Biochemist: The target is a zinc-ribbon domain-containing protein from Pseudomonadaceae, and the binder is an 84-residue minibinder. Here are the two starting sequences.
Target: MALIECHECKREISDQAKVCPGCGAKVRGEPKSYAWLWTILILLAGFVWYSTVTTKEQRQDQMAYELCLQDMKKFPGNPIVAGTCTMLRDKYKAKYHREP
Starting binder: SKSMLEAIRDAFYEIGLKLAKKRDKLTEKLTKLIREAEESGEPMSPNERAESENLQDEINDIEIEIFMIKLIIVLVLQLIAHPN
Where on the target does the binder sit, and how far can we trust what we say about it?

Structural biologist: It sits on the target's helical part, mostly between Q60 and K91, with F75 and N78 on a loop there. The surface is mixed: greasy residues such as L67, V81, M87 and L88 lie among charged ones such as D61, D71, K74 and K91. Two binder helices cover it. Helix 1 brings R9, D10, Y13 and L17 to the stretch around D71, F75 and N78, while helix 2 runs along the rest with residues such as F67, K70, L77 and A81. The structures and the binding outcomes alike come from a computer model's reading of the interface, not from the bench, so whether any design really binds is unknown.

Biochemist: I need a binder at least as good as the running best, which for now is the starting design. Does the L77→F variant clear that bar?

Structural biologist: No, it is predicted to fall short. Binder L77, on helix 2, rests against the target's C68. F77 reaches further, touching L67, C68, T84 and L88, yet the neighbouring binder Q78 loses its hydrogen bond to the target's D61, and binder D10 ends up near the target's D71, a like charge. The ring may simply be too bulky here, so that its extra contacts cost more than they bring. The starting design remains the running best.

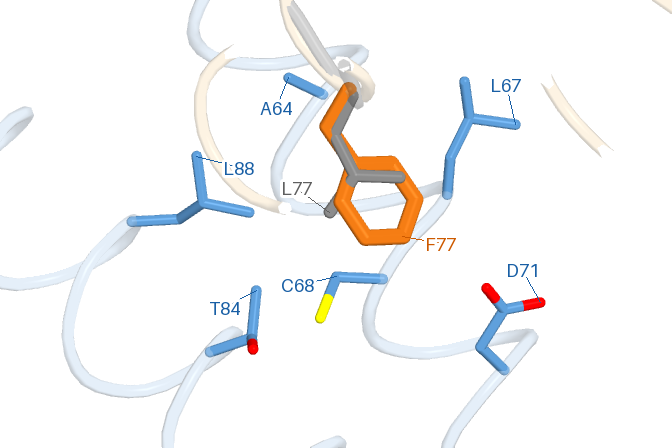
Close-up of L77→F with the old side chain in gray, the new one in orange and the target's residues, including L67, C68, T84 and L88, in blue. Throughout, dashed lines are the polar contacts of just the one model drawn; the description keeps to bonds found in a majority of the models.

Biochemist: Would you kindly let me know whether the variant with R9→N and E58→L is predicted to be an improvement on the running best?

Structural biologist: No, a large step backward. R9, on helix 1, forms a salt bridge with the target's D71, although the target's K74, a like charge, is close by. E58, on helix 2, has no steady contact with the target. The model finds no placement for this variant that it trusts, so its new contacts can't be read. Asparagine carries no charge to pair with D71, which may be part of the trouble, but the two substitutions came together and neither can be blamed alone. The running best is unchanged.

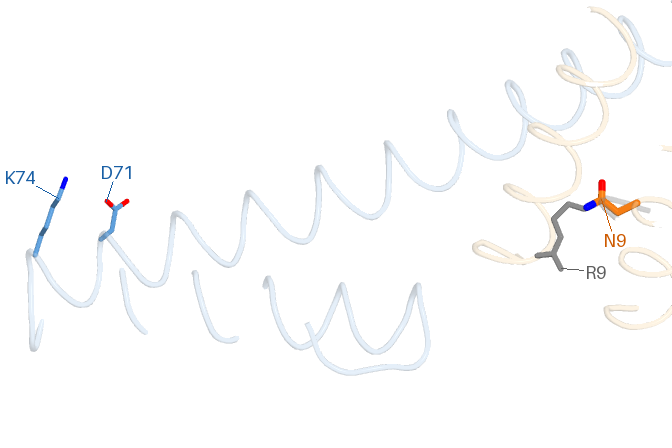
Close-up of R9→N, with the target's D71 and K74.

Biochemist: What is the expected binding outcome of R9→L together with I73→F?

Structural biologist: Probably much diminished binding. The running best has R9 paired with the target's D71, and I73, on helix 2, against the target's T84. Again the model commits to no pose. Leucine can't form a salt bridge, so losing the charge is a reasonable suspect, but the larger ring at position 73 changed at the same time. The variant is set aside.

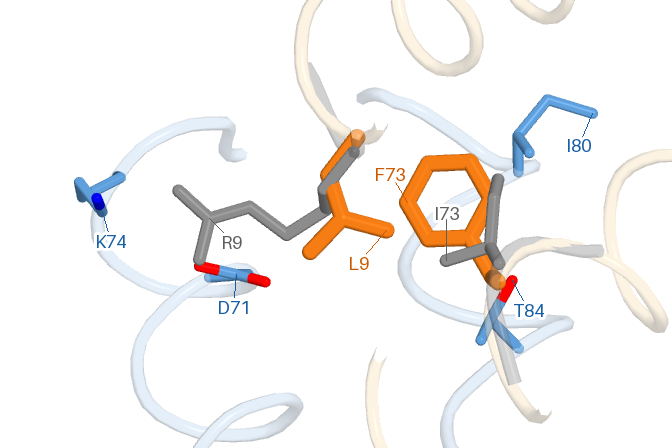
Close-up of R9→L and I73→F, the variant laid onto the earlier design's pose, with the target's D71, K74, I80 and T84.

Biochemist: Does the Q78→V variant at least equal the running best?

Structural biologist: No, the prediction puts it below. Q78 lies near the end of helix 2, where its side chain hydrogen-bonds to the target's D61 and its backbone to the target's Q60. V78 keeps the backbone bond and packs against the target's V48 and Q60, but valine has no polar group to offer D61. That loss probably outweighs the new greasy contacts, including binder K70 against I80 and binder P83 against T55. Q78 stays.

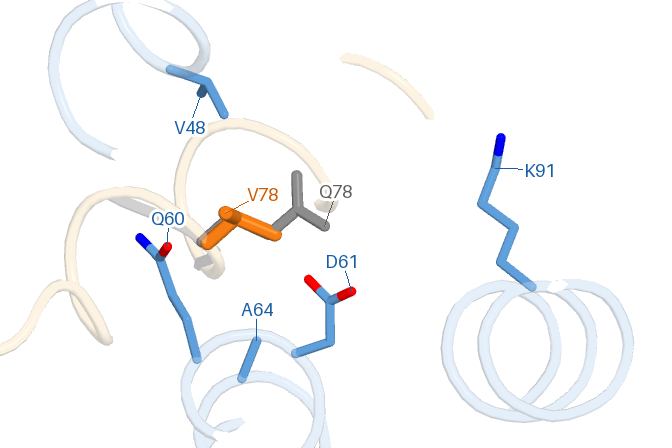
Close-up of Q78→V, with the target's V48, Q60, D61, A64 and K91.

Biochemist: With respect to this target, is the variant carrying R9→K and E65→V predicted to be an improvement?

Structural biologist: No, it is a large step backward. R9 holds its salt bridge with the target's D71, and E65, on helix 2, lies against the target's Y34. The variant has no pose the model is sure of. Lysine keeps the positive charge, so charge alone doesn't account for the result; arginine's larger head group may matter, or the fault may lie with E65→V. The pair can't be untangled, and the running best is still the starting design.

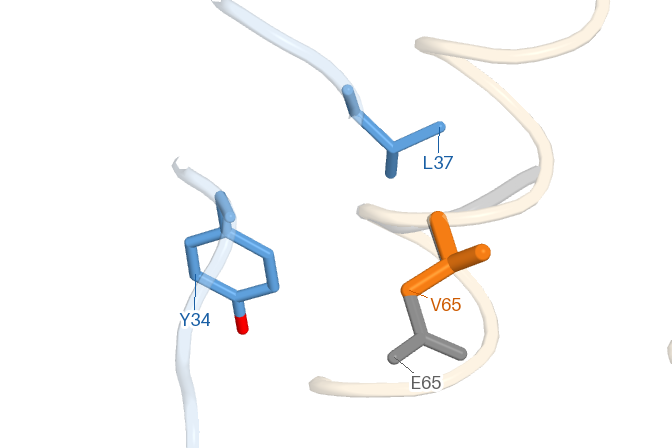
Close-up of E65→V, the variant laid onto the earlier design's pose, with the target's Y34 and L37.

Biochemist: What is the expected binding outcome of K70→M?

Structural biologist: Probably improved binding. Residue 70 is on helix 2, and both the old lysine and the new methionine pack against the target's G83 and M87. The neighbours are the same, but the side chain touching them is now uncharged and greasy, which likely suits M87 better than a lysine does. This substitution stands alone, so the gain is its own. The M70 design becomes the running best.

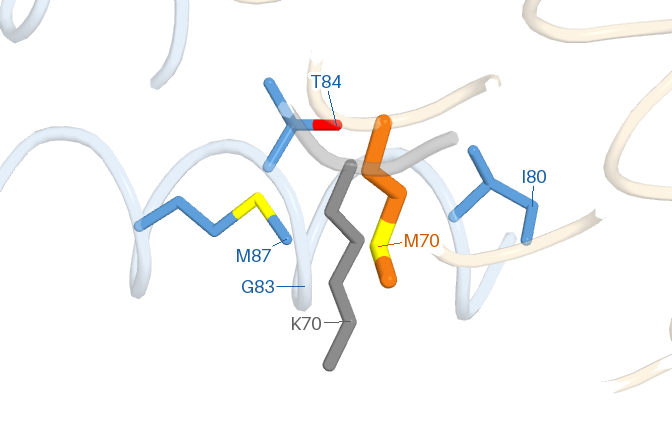
Close-up of K70→M, with the target's I80, G83, T84 and M87.

Biochemist: Does the variant with I64→A and L77→I clear the new bar?

Structural biologist: Yes, and it is predicted to surpass it. Both positions are on helix 2. Residue 64 has no steady contact with the target before or after. At 77, leucine touches only C68 of the target, whereas isoleucine packs against A64, C68 and L88. A branched side chain of the same size as leucine may fill this spot without the bulk of a phenylalanine. I64→A could also contribute, since the two were not tested apart. Both are carried forward.

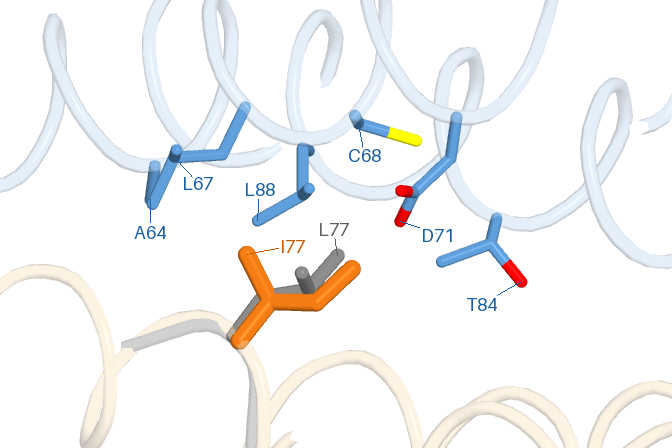
Close-up of L77→I, with the target's A64, L67, C68, D71, T84 and L88.

Biochemist: Is the A81→M variant predicted to be an improvement on the running best?

Structural biologist: No, a step backward. A81, near the end of helix 2, fits against the target's M63 and A64. M81 keeps both and adds L67, so the contact list alone would suggest a gain. A likely reading is that the longer side chain is crowded where alanine fits neatly. The running best keeps A81.

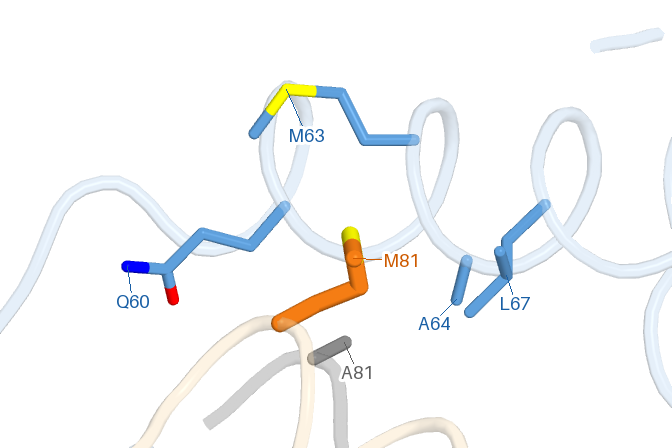
Close-up of A81→M, with the target's Q60, M63, A64 and L67.

Biochemist: And what is the expected binding outcome of A81→F at the same position?

Structural biologist: Probably much diminished binding. Alanine's contacts with the target's M63 and A64 are the ones at stake, and with F81 the model no longer settles on a pose. Phenylalanine is far larger than alanine, so crowding is again the plausible cause. Nothing is carried forward.

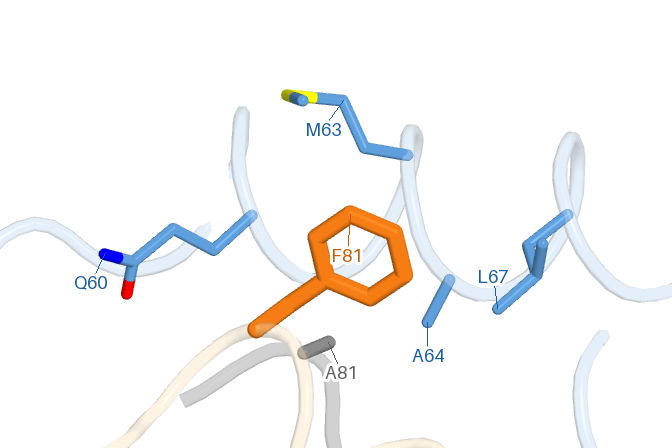
Close-up of A81→F, with the target's Q60, M63, A64 and L67.

Biochemist: Does the variant combining Y13→L and I72→F match the running best or beat it?

Structural biologist: Neither; it is predicted to fall far short. Y13, on helix 1, hydrogen-bonds to the target's D71 and packs against D71, F75 and V81. I72, on helix 2, touches the target's I40 and L41. No trustworthy pose emerges for the variant. Leucine can't make the tyrosine's hydrogen bond, which may count heavily, but I72→F is a second suspect. The running best stands.

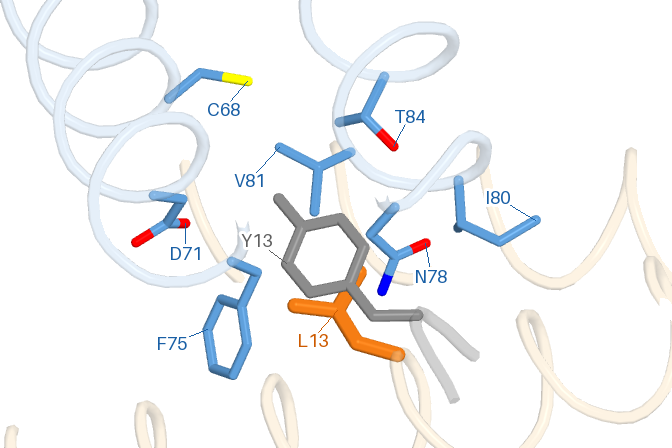
Close-up of Y13→L, with the target's C68, D71, F75, N78, I80, V81 and T84.

Biochemist: Then would you tell me whether Y13→F, on its own, is predicted to be an improvement?

Structural biologist: No, a large step backward. Phenylalanine keeps the aromatic ring and drops only the hydroxyl, the group that lets Y13 hydrogen-bond to the target's D71. The model has no firm pose for F13, so its contacts are unknown. Still, with a single substitution this small, the lost hydrogen bond is the natural inference. Y13 remains.

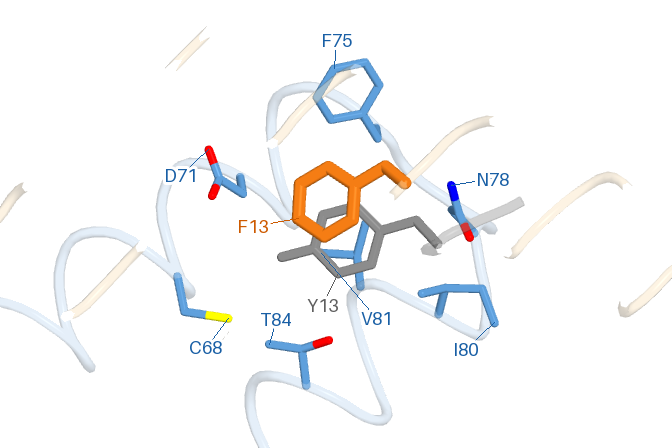
Close-up of Y13→F, with the target's C68, D71, F75, N78, I80, V81 and T84.

Biochemist: What is the expected binding outcome of A64→I with M70→K, which puts the starting residues back at both positions?

Structural biologist: Probably diminished binding. I64 now packs against the target's Y34, where A64 has no steady contact, and K70 touches the same G83 and M87 as M70 did. The return of a charged side chain beside M87 probably hurts, in keeping with the earlier gain from K70→M alone. What I64 adds or costs can't be separated out. A64 and M70 both stay in the running best.

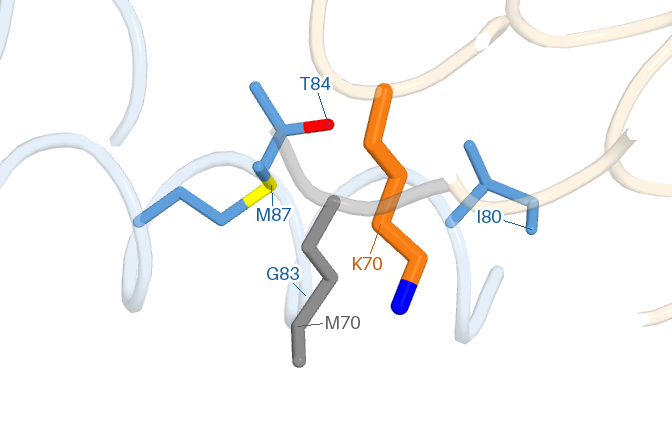
Close-up of M70→K, with the target's I80, G83, T84 and M87.

Biochemist: Does the variant with Q78→E and H82→Q clear the bar?

Structural biologist: Yes, it is predicted to surpass the running best. In that design, Q78 hydrogen-bonds to the target's K91. E78 turns this into a salt bridge, a likely source of the gain because opposite charges now meet. H82, in the loop after helix 2, bonds through its side chain to the backbone of the target's S51 and also to Q60; Q82 makes only slight contact around there. That looks like a loss, but the two changes came together, so their shares are unknown. Both are carried forward.

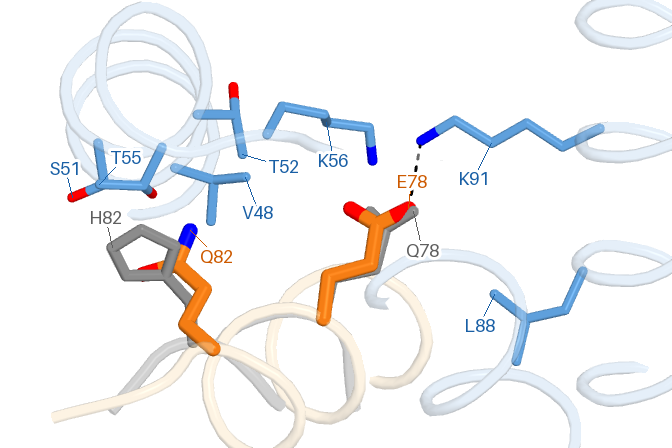
Close-up of Q78→E and H82→Q, with the target's V48, S51, T52, T55, K56, L88 and K91.

Biochemist: Is the L71→S variant predicted to be an improvement on the running best?

Structural biologist: Yes, an improvement. L71, on helix 2, packs against the target's M87, while the smaller, polar S71 only grazes it. The contacts don't explain why that should help, and I would rather leave it open than invent a reason. The substitution was made alone, so the predicted gain belongs to it, and S71 joins the running best.

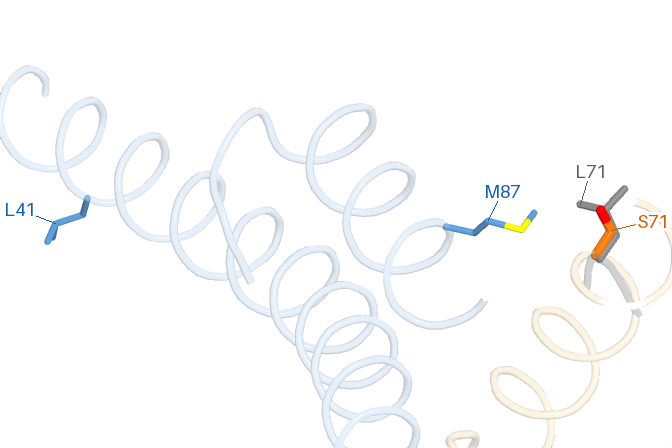
Close-up of L71→S, with the target's L41 and M87.

Biochemist: What is the expected binding outcome of A20→Y with E78→Y?

Structural biologist: Probably diminished binding. A20, on helix 1, lightly touches the target's P79 and I80; Y20 packs against both, and binder L17 gains P79. At 78, the glutamate's salt bridge with the target's K91 disappears, as does its like-charge closeness to D61, and Y78 packs against A64 and L88 instead. Losing the charge pair is the likelier cost, though the joint change leaves doubt. The running best keeps A20 and E78.

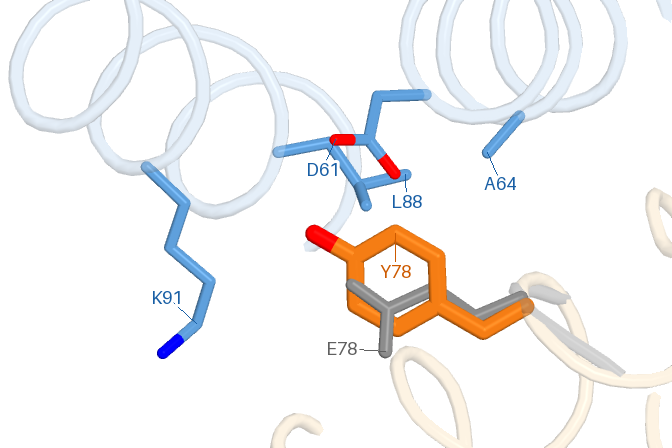
Close-up of E78→Y, with the target's D61, A64, L88 and K91.

Biochemist: Does the A81→E variant at least match the running best?

Structural biologist: No, it is predicted to fall far short. A81 rests on the target's M63 and A64, and E81 touches those two plus L67. All three are nonpolar, so they give a charged side chain no partner, and glutamate is also bulkier than alanine. Either could explain the drop. A81 stays.

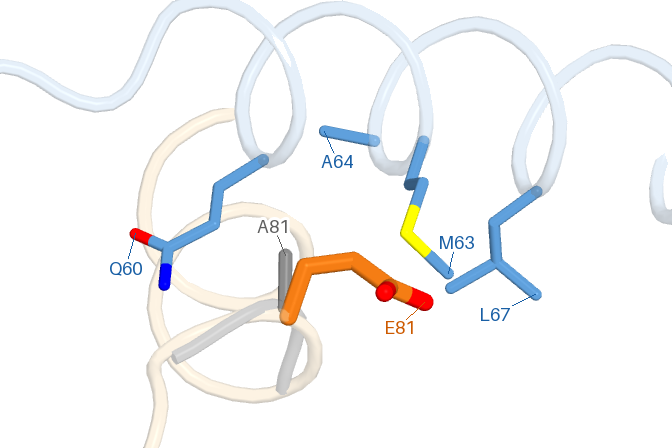
Close-up of A81→E, the old binder laid onto the new pose, with the target's Q60, M63, A64 and L67.

Biochemist: Would the variant with Y13→L and P83→F be predicted to improve on the running best?

Structural biologist: No, a large step backward. L13 still packs against the target's F75 and V81 and adds I80, but it gives up the hydrogen bond to D71. P83, in the loop after helix 2, touches the target's Q60, and F83 has no steady contact. Nearby, binder D10 loses its salt bridge with K74 and its packing on F75, and L17 loses N78. Binder E78 and N84 gain L88 and M63, evidently too little to compensate. The missing tyrosine hydroxyl is a likely contributor, though P83→F may share the blame.

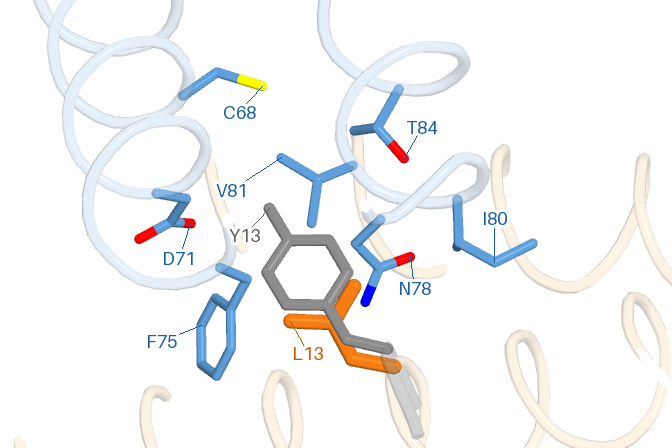
Close-up of Y13→L, with the target's C68, D71, F75, N78, I80, V81 and T84.

Biochemist: So which design comes out best overall?

Structural biologist: The one that took on S71. Against the starting design it carries I64→A, K70→M, L71→S, L77→I, Q78→E and H82→Q, and it is predicted to be far better than that start.
Final binder: SKSMLEAIRDAFYEIGLKLAKKRDKLTEKLTKLIREAEESGEPMSPNERAESENLQDEINDIEAEIFMIMSIIVLVIELIAQPN

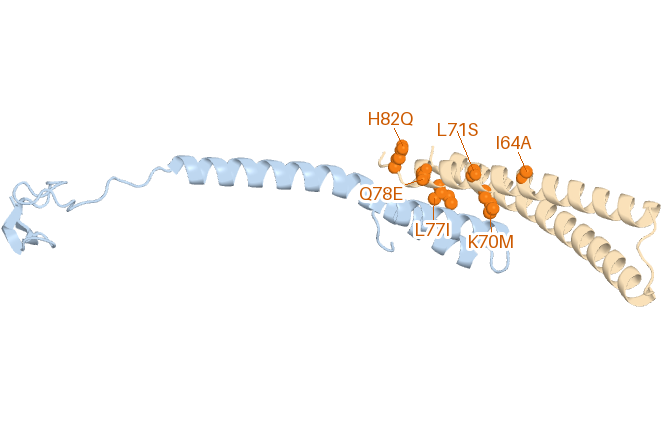
The whole final complex, with the target in pale blue, the binder in pale orange and the side chains that differ from the start as orange spheres.

Biochemist: What, then, does this target want from a binder?

Structural biologist: On helix 1, the predictions favor a tyrosine at 13, for both its ring and its hydrogen bond to the target's D71; phenylalanine alone was costly. They also favor arginine at 9, facing D71. Asparagine, leucine and even lysine all came out far worse there, though always alongside a second change.

On helix 2, they favor an uncharged, greasy side chain at 70, against the target's G83 and M87, and a mid-sized one at 77, where isoleucine came in with a gain and phenylalanine did not. At 81 they favor small alanine beside M63 and A64: methionine, phenylalanine and glutamate all did worse, so avoid bulk there, and probably charge. Position 78 seems to want a polar partner for the target, with glutamate facing K91 the best seen, though it arrived together with H82→Q. Serine at 71 is favored for reasons the contacts don't show.

The broader lesson is that more contacts did not reliably mean a better prediction. F77 and M81 both touched more of the target and still fell behind.